The target is soluble cytochrome b562: MKRLSSALLPLLAVLLTAPATARDLSEDMDMIAANYSAVLHADNPDTLKQALADMHAAAKDAREATPPKLRGQAPDSPQMQDYRRGIDTLLGQIEQAQTRVDHGDVQGAKQIAGHFKQTRDENHAKFR

The starting binder is a nanobody: QVQLQESGGGLVQAGGSLRLSCAASGSTLKRYVTGWYRQAPGKEREFVAAITRRGGTKYADSVKGRFTISRDNAKNTVYLQMNSLKPEDTAVYYCAVFSWDDGDYDYWGQGTQVTVSS

Predicted structure:
Amino acid sequence: MKRLSSALLPLLAVLLTAPATARDLSEDMDMIAANYSAVLHADNPDTLKQALADMHAAAKDAREATPPKLRGQAPDSPQMQDYRRGIDTLLGQIEQAQTRVDHGDVQGAKQIAGHFKQTRDENHAKFR
Amino acid sequence: QVQLQESGGGLVQAGGSLRLSCAASGSTLKRYVTGWYRQAPGKEREFVAAITRRGGTKYADSVKGRFTISRDNAKNTVYLQMNSLKPEDTAVYYCAVFSWDDGDYDYWGQGTQVTVSS
């Protein structure tokens, strides 16, 4: 009884803690866009930190989403891997900007953020 | 490209209300996140409210419960209903649209002045 219940509990806990549900990618992309605008127009370090954090969170959620064009693909398909690679590039740049503002370098963070649009343009199909 | 025209600003006494409009031309607002920002003299531009393409909304803490963003797709217009106005709400209010997916990243209006007298 205990050992059977214990085995079932881990499986149920995995199912209950499996957060890899499809997110609304359109909302994630909208939040990325709004927070990018906030990043470009913030001069206050605390405002910049918050906008970068919100942008990062939206991009992380988008990373776990399935683009409409890729519905039905295996999670590890080459197309899904390309999609996640494009978002990972953006996440890396956001993290670099976060590091700069954490060390008080607001202008350095904004210079890095100036490249986020180019990353989108280079990876456009992957983000849609 | 999209062009934005704000209207509805003016002088109002504390506790009063205003409705700002942001009319778009050149493209449809349903393709964009639309937001309102404000800038008081000598201060940085700050976020006020945004509406997503699917109608989700976000508000700055300082305006939550007092301001409401909405969109009328048929009129290609986004609104900011501002109630219980305070002198601290005095600023130039800007409408902006954002698209991560298309062309230039953001487009901004010229702004409309809101002045709240005590």

The site is a largely helical surface of the target, with acidic Glu27 and Asp30 beside small Ala33 and Ala34, and basic Lys117 and Arg120 on another helix. The nanobody meets it with its three CDR loops and some framework, and is numbered sequentially rather than by an antibody scheme.

Nothing is measured in a lab: the structures are predicted, and every effect is judged from the modelled interface. Each trial edits the best binder so far, called the parent.

## Trial 1: Position 102

What comes of changing aspartate 102 to threonine, in CDR3? Predicted affinity increases greatly, and the edit is kept. Asp102 made a backbone hydrogen bond to target Arg120, whereas Thr102 has no lasting contact. Elsewhere, binder Phe47 gains a backbone hydrogen bond with target His41 and binder Thr52 reaches target Met31, while binder Tyr105 loses its packing. The benefit may therefore be indirect, through how the nanobody sits.

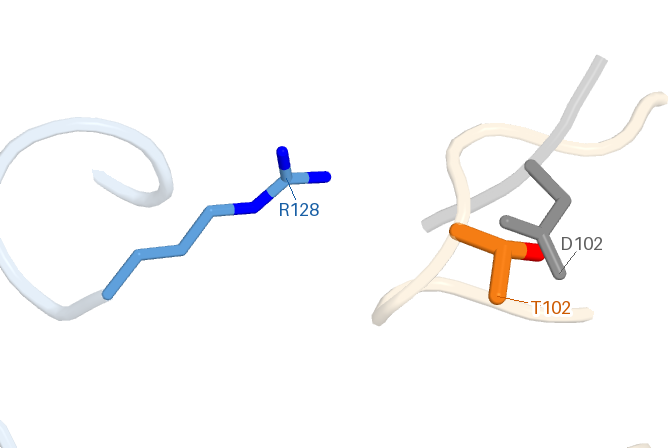
Aspartate 102 to threonine, overlaid near target Arg128, with the old side chain gray, the new one orange and target residues blue. Throughout, dashed lines are the polar contacts of just the one model drawn; a bond that most other predictions lack is treated as absent in the text.

## Trial 2: Position 104

Does lengthening aspartate 104 to glutamate, also in CDR3, matter? The ranking is about level, so the parent stays. Neither side chain holds a steady contact in this setting, and the charge is unchanged.

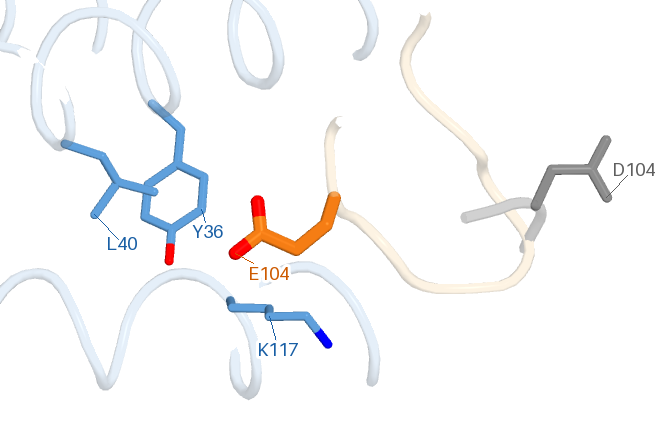
Aspartate 104 to glutamate, overlaid near target Tyr36, Leu40 and Lys117.

## Trial 3: Positions 56 and 98

How about glycine 56 to tyrosine in CDR2, with phenylalanine 98 to valine in CDR3? The calculation disfavors the pair, which is dropped. Tyr56 lies against target Met31, where glycine only brushed target Glu27. Val98 gives up the ring's packing on target Ser37 and just grazes target Ala33. Either edit could be responsible.

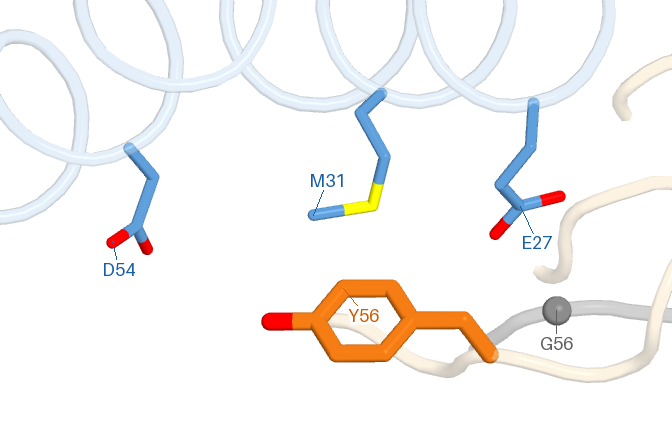
Glycine 56 to tyrosine, with target Glu27, Met31 and Asp54.

## Trial 4: Position 52

What follows from changing threonine 52 to aspartate, in CDR2? It ranks far lower and is discarded. Thr52 hydrogen-bonds to target Glu27 and packs against that residue, Asp30 and Met31. The variant has no reliable placement, plausibly because a carboxylate replaces a hydrogen-bond donor beside two target acids.

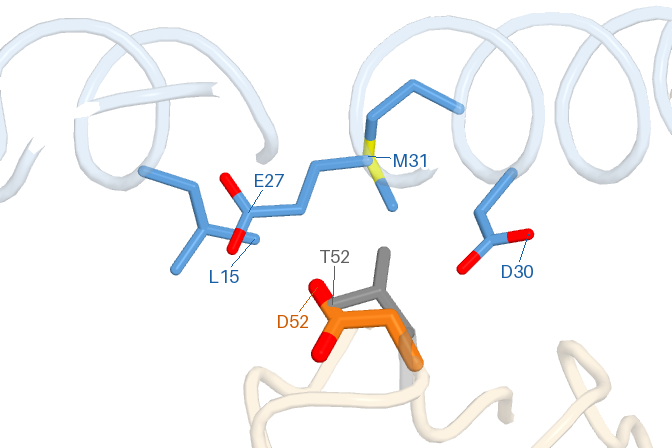
Threonine 52 to aspartate, with target Glu27, Asp30 and Met31.

## Trial 5: Positions 33 and 56

How does valine 33 to alanine in CDR1 fare alongside glycine 56 to asparagine? Predicted affinity decreases, and the parent stands. Ala33 still rests on target Asp30, and Asn56 adds a hydrogen bond to target Glu27. However, the binder's framework residues Tyr37 and Phe47 lose contacts with target His41.

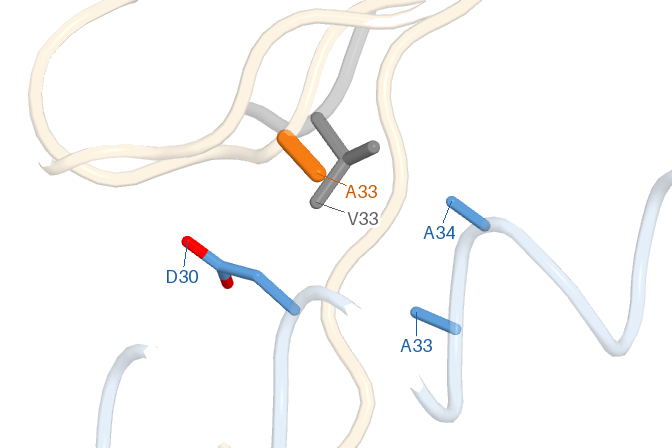
Valine 33 to alanine, with target Asp30, Ala33 and Ala34.

## Trial 6: Position 33

And valine 33 to alanine alone? This is computed to be unfavorable and is set aside. Contact with target Asp30 survives, but binder Phe47 loses its bond to target His41 and binder Phe98 leaves target Ser37. Valine's branched bulk probably helps seat the wider interface, and its loss could account for the previous result.

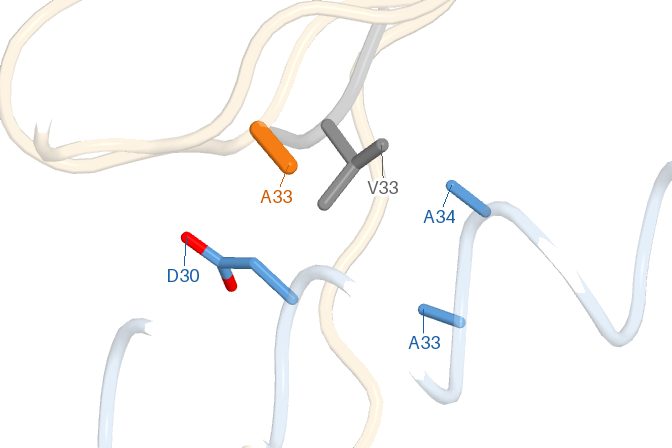
Valine 33 to alanine, alone, with target Asp30, Ala33 and Ala34.

## Trial 7: Position 52

What does threonine 52 to histidine do? The calculation strongly disfavors it, so threonine stays. The model cannot place this variant with confidence. Histidine can donate a hydrogen bond, but its ring may not fit where threonine nestles among target Glu27, Asp30 and Met31.

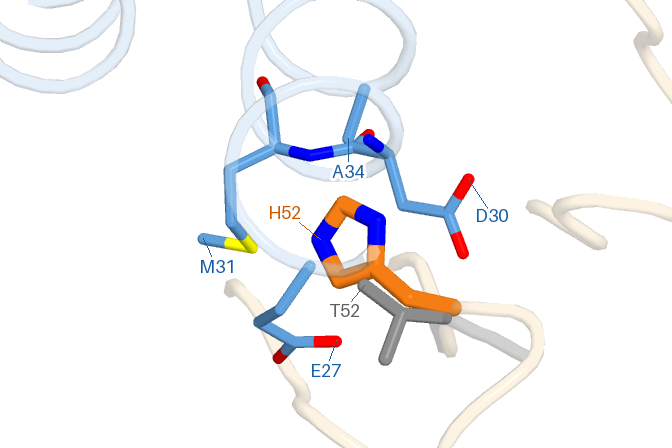
Threonine 52 to histidine, laid onto the parent's pose by target Glu27, Asp30 and Met31.

## Trial 8: Position 53

Where does arginine 53 to tyrosine, in CDR2, lead? Predicted affinity decreases sharply, and the edit is dropped. Arg53 engages target Asp30 through packing, a backbone hydrogen bond and a salt bridge. Neutral tyrosine cannot supply that charge pairing, which may explain why no dependable pose emerges.

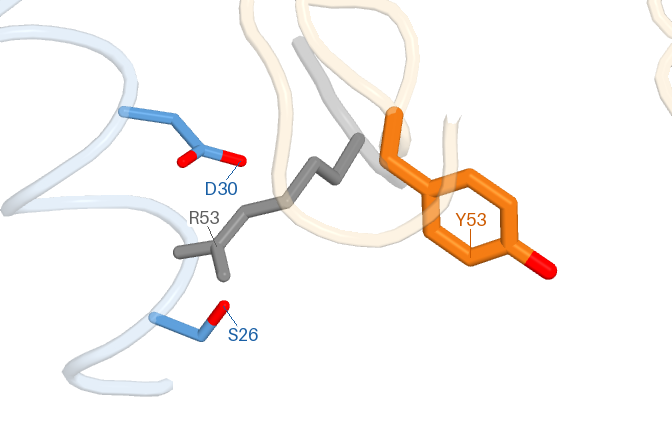
Arginine 53 to tyrosine, with target Ser26 and Asp30.

## Trial 9: Positions 54 and 100

What about arginine 54 to lysine in CDR2, with tryptophan 100 to leucine in CDR3? The pair ranks lower and is not kept. Lys54 forms a salt bridge with target Asp24, where arginine only skimmed the surface. Trp100 packed on target Ala33, Tyr36 and Arg120, but Leu100 merely grazes target His124, and the binder shifts. Losing the broad ring is the likelier cause, though the edits are not separated.

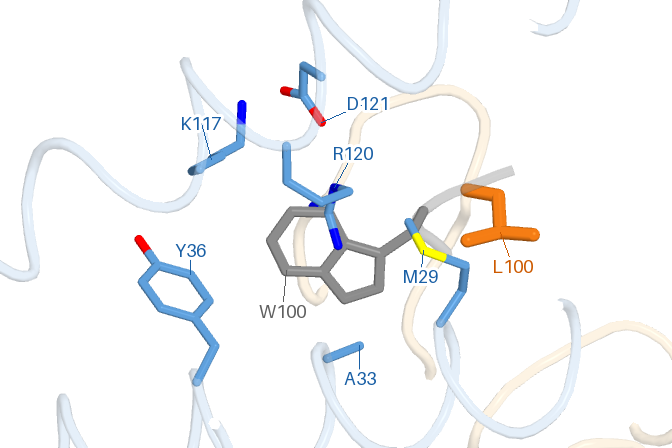
Tryptophan 100 to leucine, with target Met29, Ala33, Tyr36 and Arg120.

## Trial 10: Positions 98 and 100

How does the model treat phenylalanine 98 to glutamine with tryptophan 100 to tyrosine? It computes them to be unfavorable, leaving the parent in place. Gln98 trades packing on target Ser37 for faint contact with target Ala33 and Ala34. Tyr100 settles on target His124 instead of tryptophan's partners, suggesting that not just any aromatic ring will do.

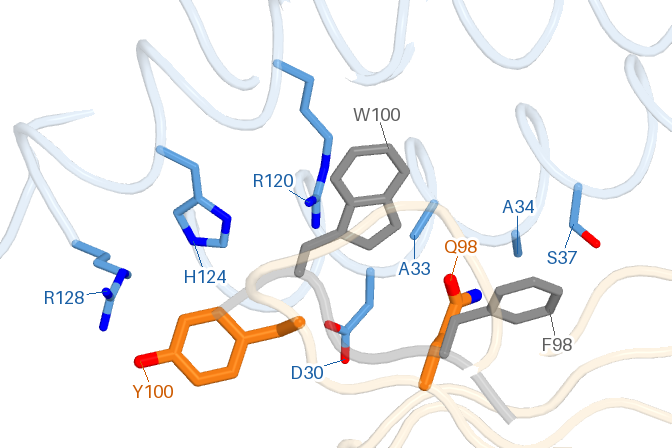
Tryptophan 100 to tyrosine and phenylalanine 98 to glutamine, with target Ala33, Ser37, Arg120 and His124.

## Trial 11: Position 52

What happens on trimming threonine 52 to alanine? The variant ranks far below the parent and is discarded. Alanine has no hydroxyl for target Glu27 and less surface for packing, and the pose becomes uncertain. With acidic, larger and smaller replacements all strongly disfavored, threonine's shape and hydroxyl seem to matter together.

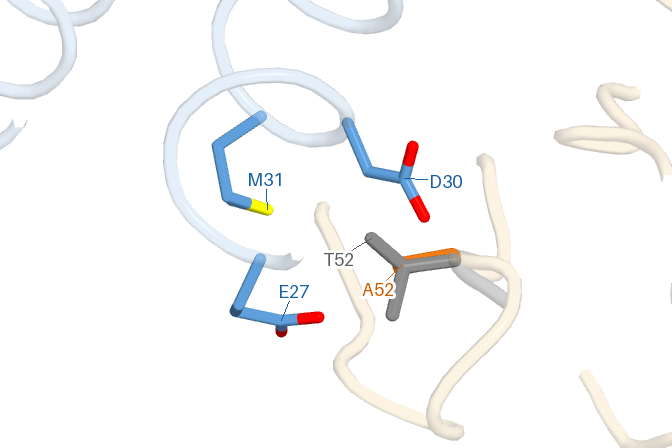
Threonine 52 to alanine, laid onto the parent's pose by target Glu27, Asp30 and Met31.

## Trial 12: Positions 54 and 98

What is the effect of arginine 54 to glutamine with phenylalanine 98 to glutamine? Predicted affinity is essentially unchanged, and the parent remains. Gln54 hydrogen-bonds to target Asp24 and Ser26, improving on arginine's glancing contacts, while Gln98 only brushes target Ala33 and Ser37. The effects may cancel, or both may be small. Either way, suspicion in trial 10 falls more on position 100.

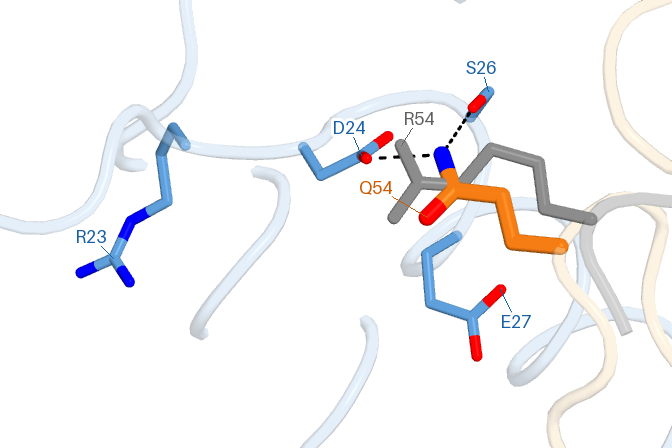
Arginine 54 to glutamine, with target Asp24, Ser26 and Glu27.

## Trial 13: Position 103

How is glycine 103 to threonine, in CDR3, received? The calculation favors it, and it joins the parent. Glycine had no persistent contact, and Thr103 only just reaches target His124, too little to explain the gain. Threonine's more restricted backbone might steady the loop.

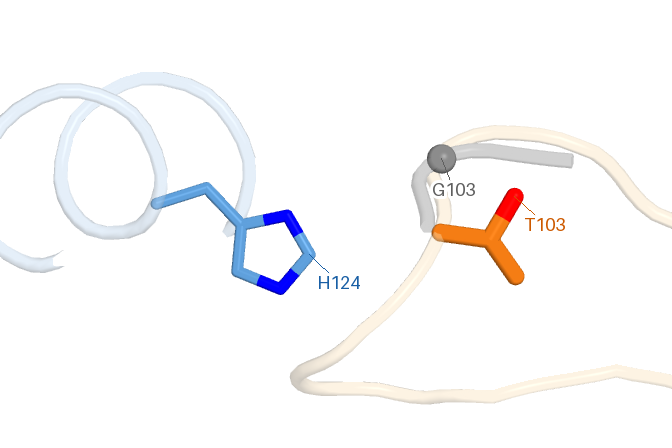
Glycine 103 to threonine, with target His124.

## Trial 14: Position 53

What results from changing arginine 53 to valine? It is computed to be highly unfavorable, so arginine stays. Short, uncharged valine can reproduce neither the salt bridge to target Asp30 nor, presumably, the hydrogen bond to the backbone of target Ser26. As with tyrosine, no trustworthy pose is found.

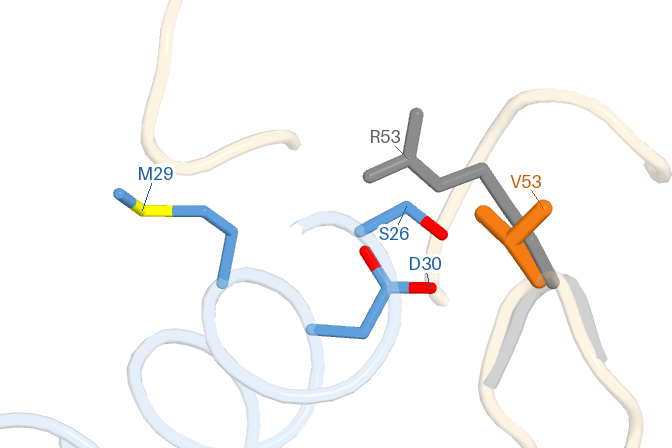
Arginine 53 to valine, laid onto the parent's pose by target Ser26, Met29 and Asp30.

## Trial 15: Positions 56 and 58

What about glycine 56 to threonine with lysine 58 to isoleucine, both in CDR2? The pair ranks higher and is carried forward. Thr56 hydrogen-bonds to target Glu27 and packs on target Met31. Ile58 gives up lysine's hydrogen bond to target Asn35 and salt bridge to target Asp54, but covers Met31, Ala34 and Asn35 on the target helix. Branched side chains seem to suit this partly nonpolar patch, though neither edit can be credited alone.

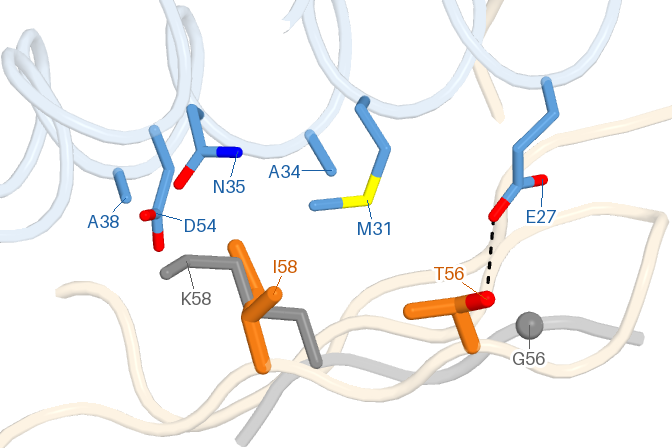
Lysine 58 to isoleucine and glycine 56 to threonine, with target Glu27, Met31, Ala34 and Asn35.

## Trial 16: Position 105

Does changing tyrosine 105 to aspartate, in CDR3, make a difference? The calculation is about indifferent, and the parent is retained. Neither residue contacts the target steadily. Nearby, binder Thr102 gains a backbone hydrogen bond to target Arg120, while binder Asp104 loses its salt bridge to it.

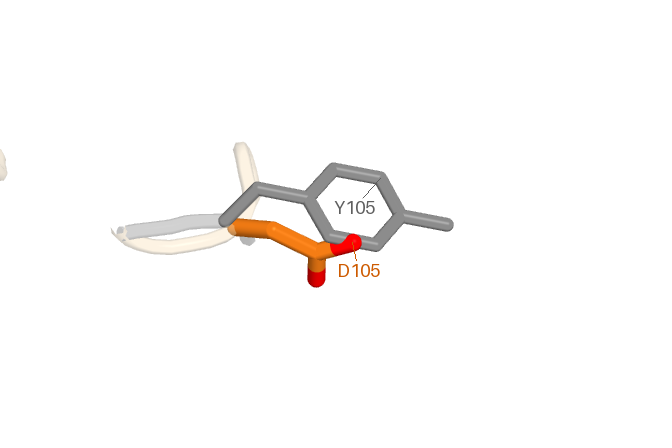
Tyrosine 105 to aspartate, with no target residue close enough to draw.

## What the predictions favor

The best design overall carries Thr56, Ile58, Thr102 and Thr103, and ranks far above the start, with a confidently predicted interface: QVQLQESGGGLVQAGGSLRLSCAASGSTLKRYVTGWYRQAPGKEREFVAAITRRGTTIYADSVKGRFTISRDNAKNTVYLQMNSLKPEDTAVYYCAVFSWDTTDYDYWGQGTQVTVSS

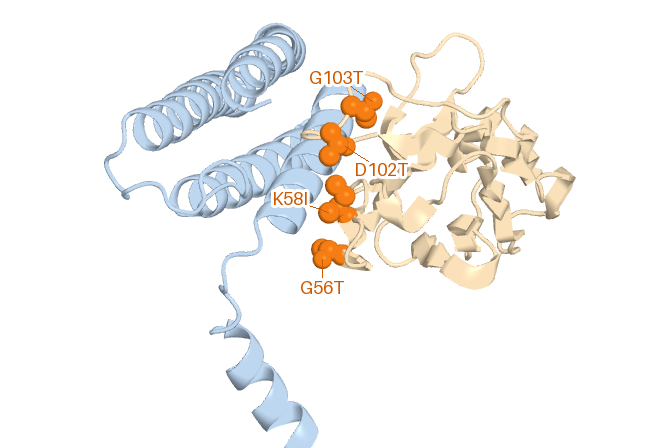
The final complex, with the target pale blue, the binder pale orange and side chains that differ from the start as orange spheres.

Against target Glu27 and Asp30, the predictions favor a compact hydroxyl donor at binder position 52, a long positive side chain at 53, and valine's bulk at 33. Binder Thr56 and Ile58 together extend the coverage across target Met31 and Ala34, while framework Tyr37 and Phe47 meet target His41.

In CDR3, the predictions point to a large tryptophan at 100, lying against target Met29, Ile32, Ala33, Tyr36, Met55, Phe116 and Arg120. Threonines at 102 and 103 are favored despite little direct contact, and positions 104 and 105 tolerate the edits tried.

The edits to avoid are those that replace Thr52, neutralize Arg53, or shrink Val33 or, probably, Trp100. A new hydrogen bond or salt bridge is not enough to raise predicted affinity when these anchors are disturbed.